Researcher: The target is the DNA replication factor Cdt1 C-terminal domain-containing protein.

Target sequence: MTPKMERALVSMALKSAEKPADDKTSPVPNCPTPTQTPAALKGVSQTLLERIRAKEAQKLQAVMTRNPAQDERLLMMSRLSELARILRNVFVAEKKPALIMEVACNRMVASYKSALSTGEMEKHLRLLAEVASDWLTIVPIRKDFYLKLNKNTELSVIQDKLHARLKEEERL

Starting binder: NFIEELRREIMEDIRELMREIREILENAENSGSPEEVIRRIREIIKSIKNIMEFLKDVMEEAEDQ

Backbone model:
């Protein structure tokens, strides 16, 4: 475990990751699914006019056939501002510098106005930590996950960030 | 007390992670993939760094009380 050996091995890994055989021998990553060929949307690259028309048709079709996973993500994101407030209040009431995920989820489920299971609440907290990573930290320690809030950031700043991120993702 | 128990849990977790690094290195000759060995070790080191930063932050907050 010498630093020199580690650096050499890391350099090889970075070089490999930087150039993943993008040489167009396979114009689309070949998944063994037959849907790659017709639904690849490659008609968009034919001419400028065709690109514009295909882009508009794709936008319309996305609206009409919206991905259920994206809809769920957006719904969850719409709840994060309220959940952040509830989570902060749980930390204030518990008076501890960190909380176990299960404890926090149990308390938050009791406080939230809609019926979420503890498992669903955990998913929301993980999304909150993803979107507001500078505020909520989740650390796995042995068999538990621990939560910690950044006390240097005001809740209103985080709520504004969450609202802005939701609007940004709704436009995509 | 919560802080002392958390500190003990963290130190034990770090010992287990260091043990895992040792096991990866002991089996590296049989792996045949140096890039995978490095990737696994870097992930463990990153986990240790995150846990140590978490402990530091918790200890600093506790000192304010």
């Amino acid at each position: 475990m010498t630093p020199k050996m580690e650096r050499a091995l890391v350099s090889m890994a970075l070089k490999s990751a930087e150039k993943p055989a993008d040489d167009k021998t396979s114009p689309v990553p070949n998944c063994p699914t037959p849907t790659q060929t017709p639904a690849a949307l490659k008609g968009v690259s034919q001419t400028l006019l065709e690109r514009i028309r295909a882009k508009e048709a794709q936008k319309l079709q996305a609206v009409m056939t919206r991905n259920p996973a994206q809809d769920e993500r957006l719904l969850m994101m719409s709840r994060l501002s309220e959940l952040a407030r509830i989570l902060r209040n749980v930390f204030v009431a518990e008076k501890k510098p960190a909380l176990i995920m299960e404890v926090a989820c149990n308390r938050m489920v009791a406080s939230y106005k809609s019926a979420l299971s503890t498992g669903e609440m955990e998913k929301h907290l993980r999304l909150l930590a993803e979107v507001a990573s500078d505020w909520l930290t989740i650390v796995p320690i042995r068999k538990d996950f621990y939560l910690k809030l950044n006390k240097n950031t005001e809740l209103s700043v985080i709520q504004d960030k969450l609202h802005a991120r939701l609007k940004e993702e709704e436009r995509l | 007390n919560f802080i002392e128990e958390l500190r003990r849990e963290i130190m034990e977790d770090i010992r287990e992670l260091m043990r895992e690094i040792r096991e990866i290195l002991e089996n590296a000759e049989n792996s045949g993939s140096p890039e995978e060995v490095i990737r696994r070790i870097r992930e463990i080191i990153k986990s240790i760094k995150n846990i140590m930063e978490f402990l530091k932050d918790v200890m600093e907050e506790a000192e304010d009380q």

All structures and shifts in binding discussed here are computed predictions, unconfirmed by experiment.

What does the first trial, Ile41→Val in the binder, do?

Modeller: It ranks about level with the starting design, which remains the running best. The substitution removes a methyl group in the binder's second helix, where neither side chain keeps up a contact with the target.

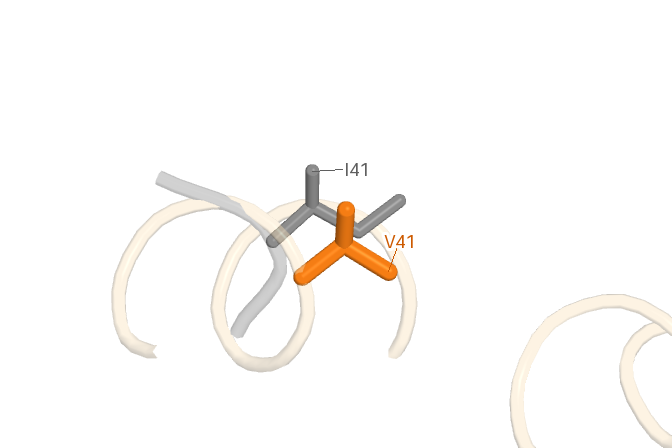
Ile41→Val, with the old side chain gray and the new one orange; target residues, blue in close-ups, are too distant to appear here. Here and below, any dashes link polar atoms that lie close in one sampled model; the discussion ignores those that don't recur across predictions.

Researcher: What about Lys46→Arg?

Modeller: The ranking hardly moves, so lysine stays. This second-helix position keeps its positive charge, and although the binder's pose shifts, neither residue steadily engages the target.

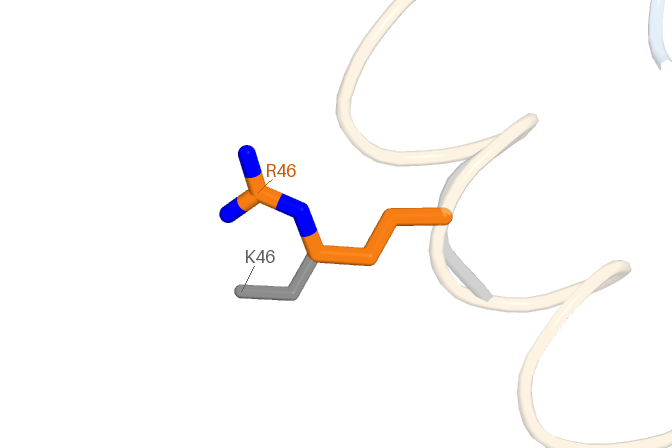
Lys46→Arg, with the old binder laid onto the new pose and no target residue near enough to draw.

Researcher: How does Leu6→Val fare?

Modeller: It is expected to bind about as well as the running best, and is not kept. Leu6, on the binder's first helix, rests against the ring of target Tyr146. The shorter valine only grazes that ring, and the pose shifts, which suggests that full contact here is dispensable.

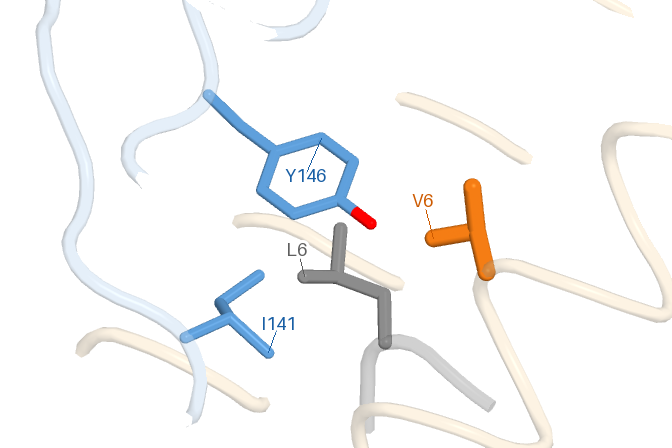
Leu6→Val beside target Ile141 and Tyr146.

Researcher: And Asp13→Thr?

Modeller: Its rank is essentially unchanged, and aspartate stays. From the first helix, binder Asp13 lies against target Ile141 and Arg142 and hydrogen-bonds to the Arg142 backbone. Threonine loses the packing but keeps the hydrogen bond, while binder Asp64 gains a salt bridge to target Lys151. The backbone bond may be what matters, or the new bridge may offset the loss.

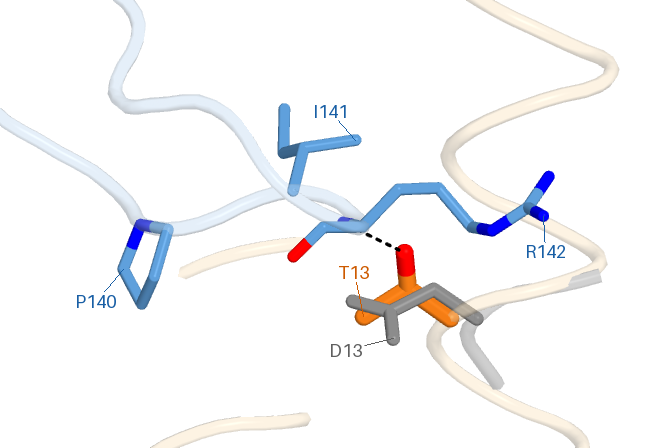
Asp13→Thr with target Pro140, Ile141 and Arg142.

Researcher: What happens with Glu35→Ala + Phe54→Tyr?

Modeller: This design is expected to be a far weaker binder, and both substitutions are dropped. Both lie in the second helix, where position 35 has no lasting target contact either way. Binder Phe54 nestles among target Ala98, Val139, Ile141, Tyr146 and Lys148. Tyrosine loses Ala98 but meets target Leu147 and hydrogen-bonds to its backbone. Meanwhile, binder Phe2 lets go of target Lys96 and Pro97, and binder Ile3 also leaves that proline. Accommodating a hydroxyl in this largely nonpolar site plausibly disturbs the wider fit, though the trial does not isolate it.

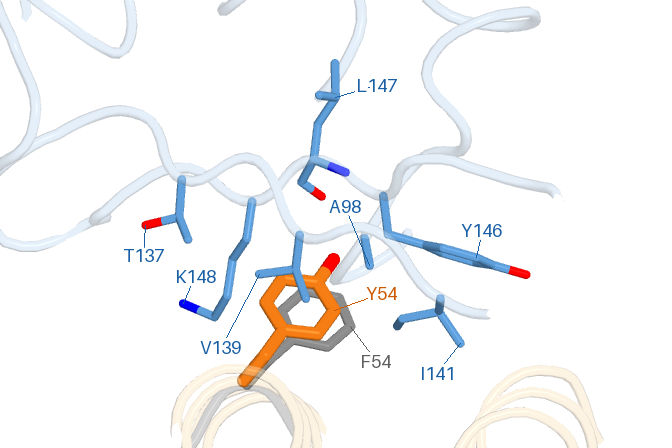
Phe54→Tyr among target Ala98, Val139, Ile141, Tyr146, Leu147 and Lys148.

Researcher: What does Ala62→Trp do?

Modeller: It ranks higher and becomes the running best, so Trp62 is carried forward. Alanine, near the end of the binder's second helix, makes no steady contact, whereas tryptophan reaches Pro97 in a target loop. Aromatic faces sit well against proline rings, which probably explains the gain, even though the pose shifts and binder Ile3 loses its own contact with that proline.

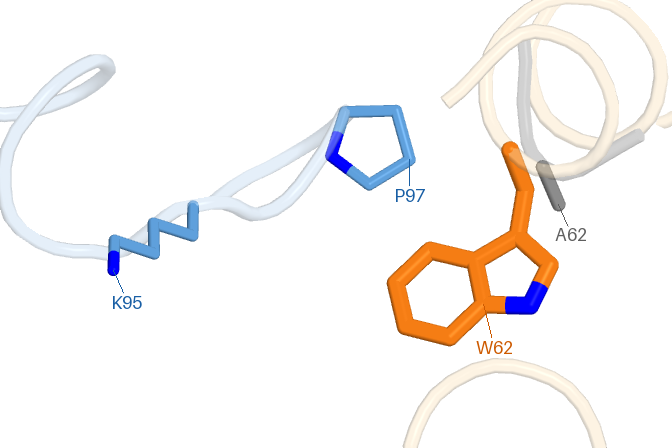
Ala62→Trp with target Lys95 and Pro97.

Researcher: How about Phe2→Trp + Glu9→Ile?

Modeller: The result is expected to be a stronger binder, and both first-helix substitutions join Trp62 in the running best. Binder Trp2 covers target Lys96, Pro97 and Ala98, as phenylalanine does, but with a broader ring system. Binder Ile9 gives up glutamate's salt bridge to target Arg142 while still leaning on that residue. Fuller coverage of the loop could help, as could nonpolar contact with the arginine's carbon chain, but neither substitution can be credited alone.

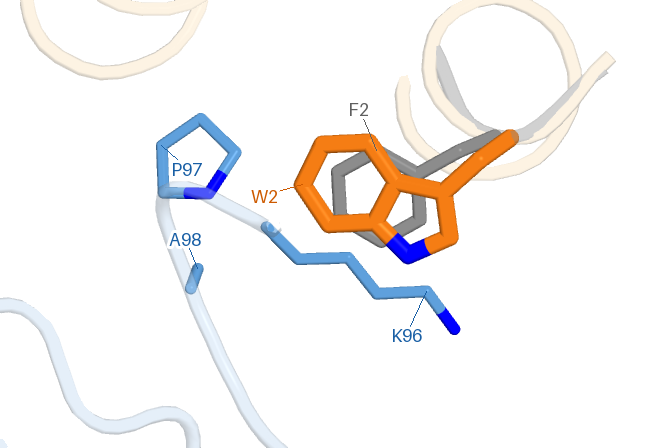
Phe2→Trp with target Lys96, Pro97 and Ala98, the old binder laid onto the new pose.

Researcher: What comes of Ala28→Gly + Glu61→Asp?

Modeller: The pair ranks alongside the running best and is not adopted. Position 28, in the first helix, holds no target contact before or after. In the second helix, the shorter Asp61 preserves glutamate's contacts with target Pro97 and Lys151 and its salt bridge to target Lys148, and adds a bridge to Lys151. Binder Asp64 also pairs with Lys151, and binder Gln65 hydrogen-bonds to the backbone of target Lys95. These extra polar links bring no evident benefit.

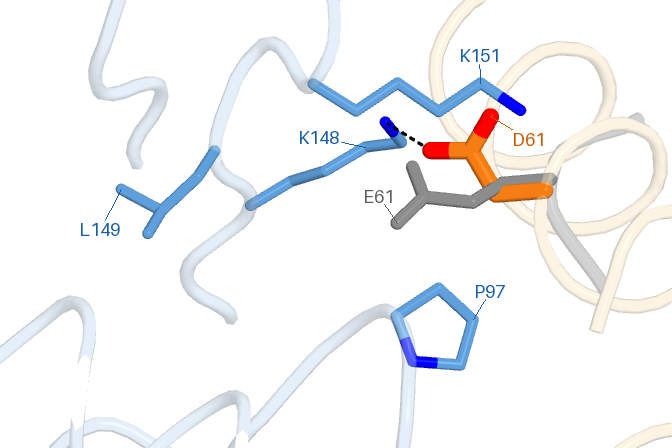
Glu61→Asp with target Pro97, Lys148, Leu149 and Lys151.

Researcher: And Ile41→Val + Lys49→Arg?

Modeller: Predicted binding is much the same, so the running best stands. Both sites are on the second helix. Val41 faintly brushes target Ala13, where isoleucine has no regular partner, and position 49 forms no stable contact with either basic side chain.

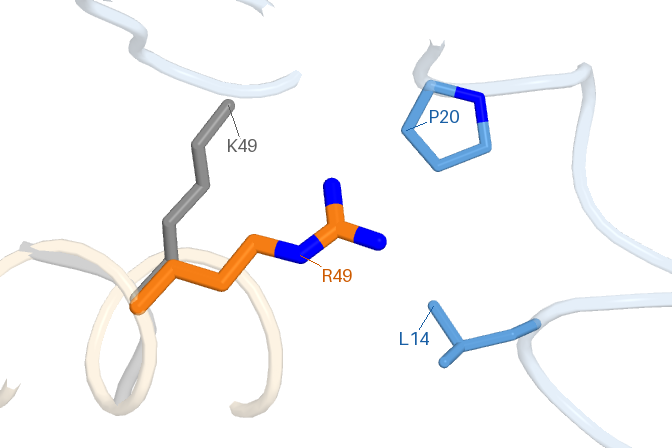
Lys49→Arg with target Leu14 and Pro20, the old binder laid onto the new pose.

Researcher: Where does Asn50→Met rank?

Modeller: About even with the running best, which keeps asparagine. Unlike asparagine, methionine reaches from the second helix to Val139 and Pro140 on a target strand. The links from binder Asp64 to target Lys151 and from binder Gln65 to target Lys95 also appear. Methionine seems chemically suited to this nonpolar patch, and the contacts do not explain the lack of gain.

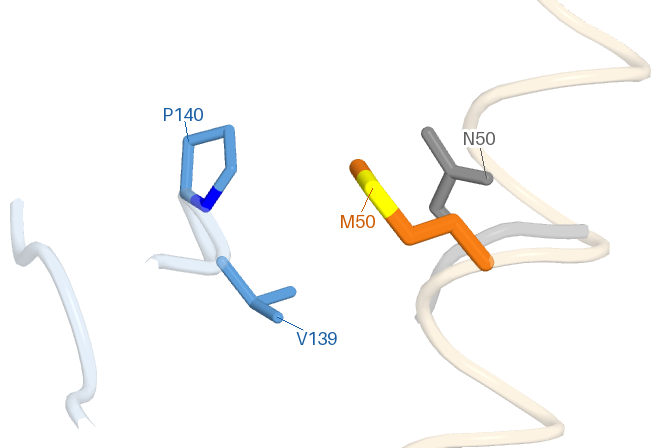
Asn50→Met beside target Val139 and Pro140.

Researcher: What is the effect of Ile41→Val + Ile51→Val?

Modeller: No real change in binding is expected, and neither is retained. Position 41 has no persistent contact here. Further along the second helix, binder Ile51 presses against target Ile141, whereas valine only skims that residue and target Val139 and Pro140. This part of the interface apparently tolerates a smaller nonpolar side chain.

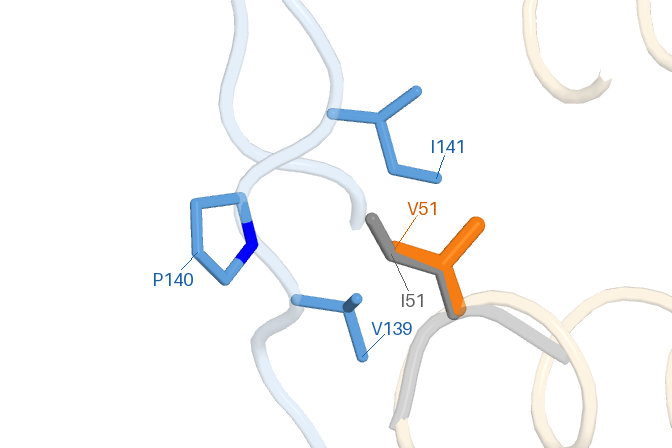
Ile51→Val with target Val139, Pro140 and Ile141.

Researcher: What about Leu25→Ile?

Modeller: It makes little difference to the rank, so leucine stays. Neither isomer settles against the target from this first-helix position. Binder Asp64 again picks up its salt bridge to target Lys151.

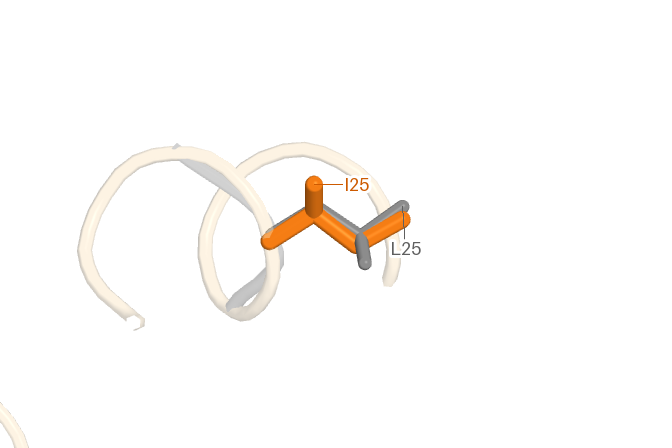
Leu25→Ile, with the old binder laid onto the new pose and no target residue within drawing range.

Researcher: And the combination Arg22→Met + Leu25→Ile?

Modeller: That also ranks about the same and is set aside. Neither first-helix position has a steady partner on the target, before or after. The pose shifts and binder Asp64 pairs with target Lys151, and the loss of the positive charge at position 22 appears tolerated.

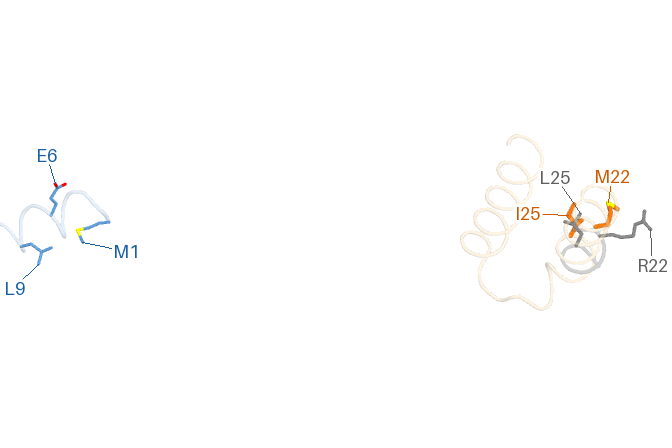
Arg22→Met + Leu25→Ile with target Met1, Glu6 and Leu9.

Researcher: How does Glu12→Arg + Pro34→Ala turn out?

Modeller: It is expected to be a comparable binder, leaving the running best in place. On the first helix, binder Glu12 only just reaches target Arg142. Arginine lies against it, bringing like charges together, so added contact and repulsion may roughly cancel. Position 34, on the second helix, stays out of steady contact. Binder Asp64 and Gln65 gain their links to target Lys151 and Lys95, respectively.

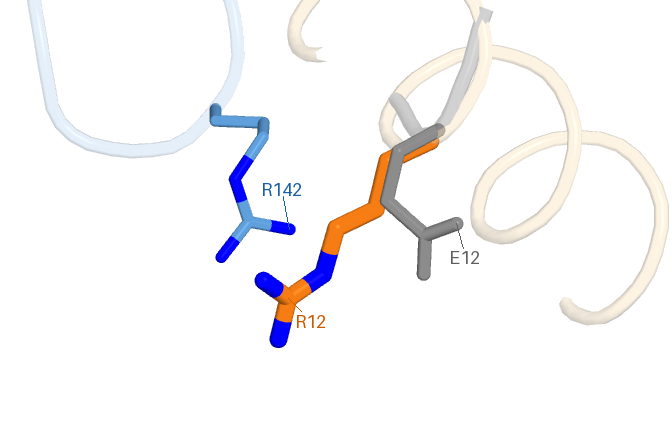
Glu12→Arg beside target Arg142.

Researcher: What does Ala28→Gly + Pro34→Ala give?

Modeller: A similar rank, and neither substitution is carried forward. Introducing glycine and removing proline can both alter backbone flexibility, but these binder positions make no sustained target contact in either form.

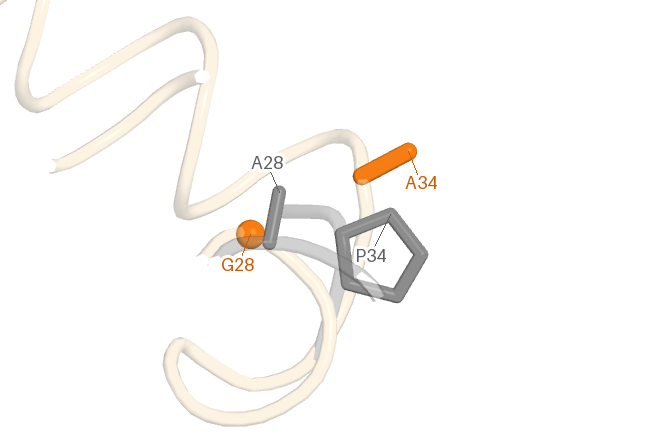
Ala28→Gly + Pro34→Ala, with no target residue close enough to show.

Researcher: How does Ile10→Leu fare?

Modeller: It ranks far lower, so isoleucine stays. On the first helix, binder Ile10 fits against target Ile141, while leucine makes only glancing contact with that residue and target Tyr146. The pose shifts, and binder Trp2, Ile9 and Asp13 lose their packing against target Ala98, Arg142 and Ile141, respectively. Binder Leu17 now touches Arg142 and binder Glu20 forms a salt bridge with it, without making up the difference. Since the isomers are equal in size, the likely issue is shape: branching next to the backbone may help seat this helix on the target strand.

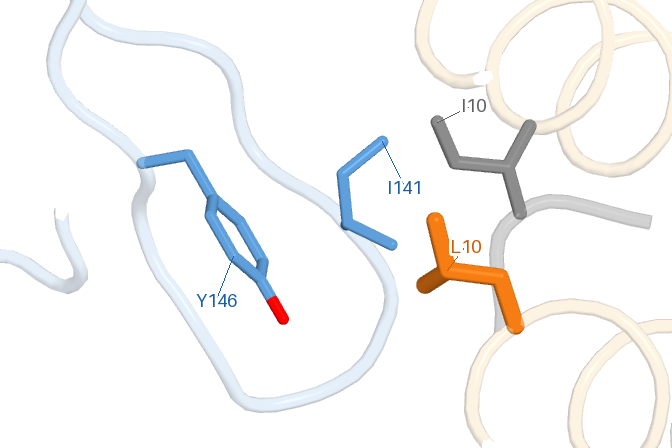
Ile10→Leu with target Ile141 and Tyr146.

Researcher: What happens with Arg22→Lys + Phe54→Leu?

Modeller: A much weaker binder is expected, and the pair is discarded. Binder position 22 has no steady contact with either residue. Leu54 still meets target Val139, Tyr146 and Lys148, but loses phenylalanine's contacts with target Ala98 and Ile141. The smaller side chain probably underfills the site. That is an inference from a paired trial, although the earlier tolerance of methionine at position 22 supports it.

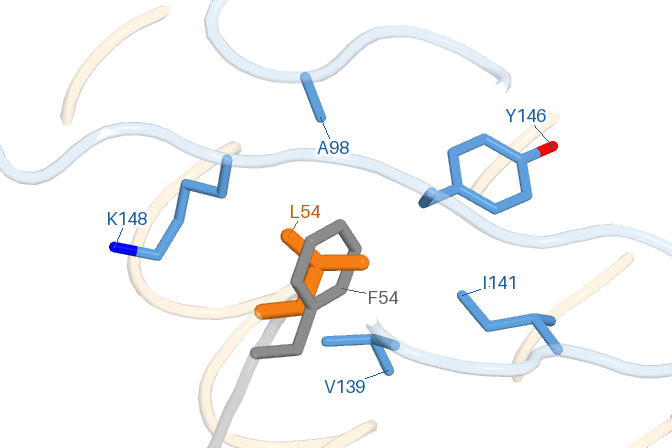
Phe54→Leu among target Ala98, Val139, Ile141, Tyr146 and Lys148.

Researcher: And Pro34→Ala on its own?

Modeller: The rank holds roughly steady, and proline stays. Neither residue maintains contact with the target. Binder Asp64 bridges to target Lys151 and binder Gln65 bonds to the backbone of target Lys95, again without a noticeable advantage.

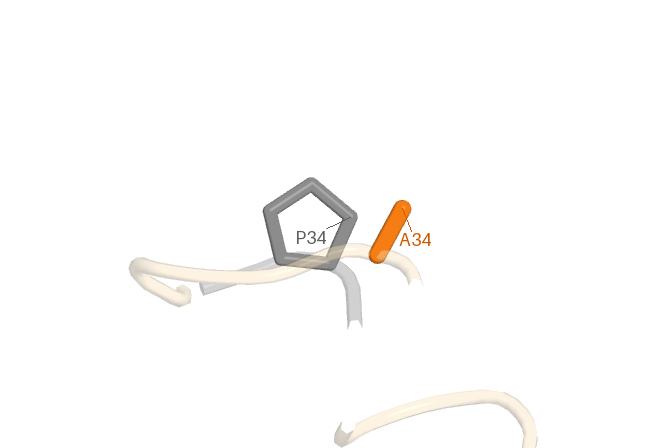
Pro34→Ala, with no target residue near enough to draw.

Researcher: Which design is best overall?

Modeller: The one carrying Phe2→Trp + Glu9→Ile + Ala62→Trp. It is expected to be a far stronger binder than the starting design, and its interface is predicted with confidence.

Final binder: NWIEELRRIIMEDIRELMREIREILENAENSGSPEEVIRRIREIIKSIKNIMEFLKDVMEEWEDQ

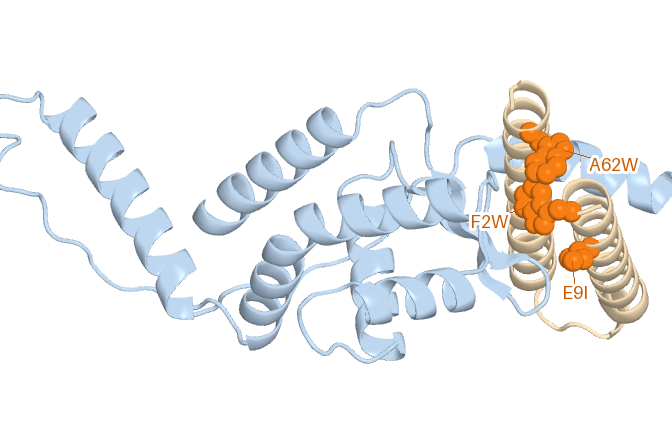
The whole final complex, with the target pale blue, the binder pale orange and the side chains that differ from the start as orange spheres.

Researcher: What does this target want from a binder?

Modeller: The predictions favor closely fitted nonpolar side chains over the target strands bearing Val139, Ile141, Tyr146 and Lys148. Binder Phe54 and Ile10 appear central, the former supplying a plain aromatic ring and the latter a beta-branched shape. Binder Leu6 and Ile51 add more forgiving contacts, each tolerating valine. At the target loop around Pro97, large aromatics are favored: binder Trp62 helps on its own, and Trp2 is favored in combination with Ile9, which lies against target Arg142.

Around that core, binder position 13 bonds to the backbone of target Arg142 as either aspartate or threonine, binder Glu16 and Glu61 form salt bridges with target Arg142 and Lys148, respectively, and binder Asp57 and Val58 also rest against that lysine. Extra polar links near the binder's C-terminus, methionine at position 50 and substitutions away from the interface offer no clear predicted gain. What the predictions argue against is leucine at position 10 and, judging from paired substitutions, either tyrosine or leucine in place of Phe54.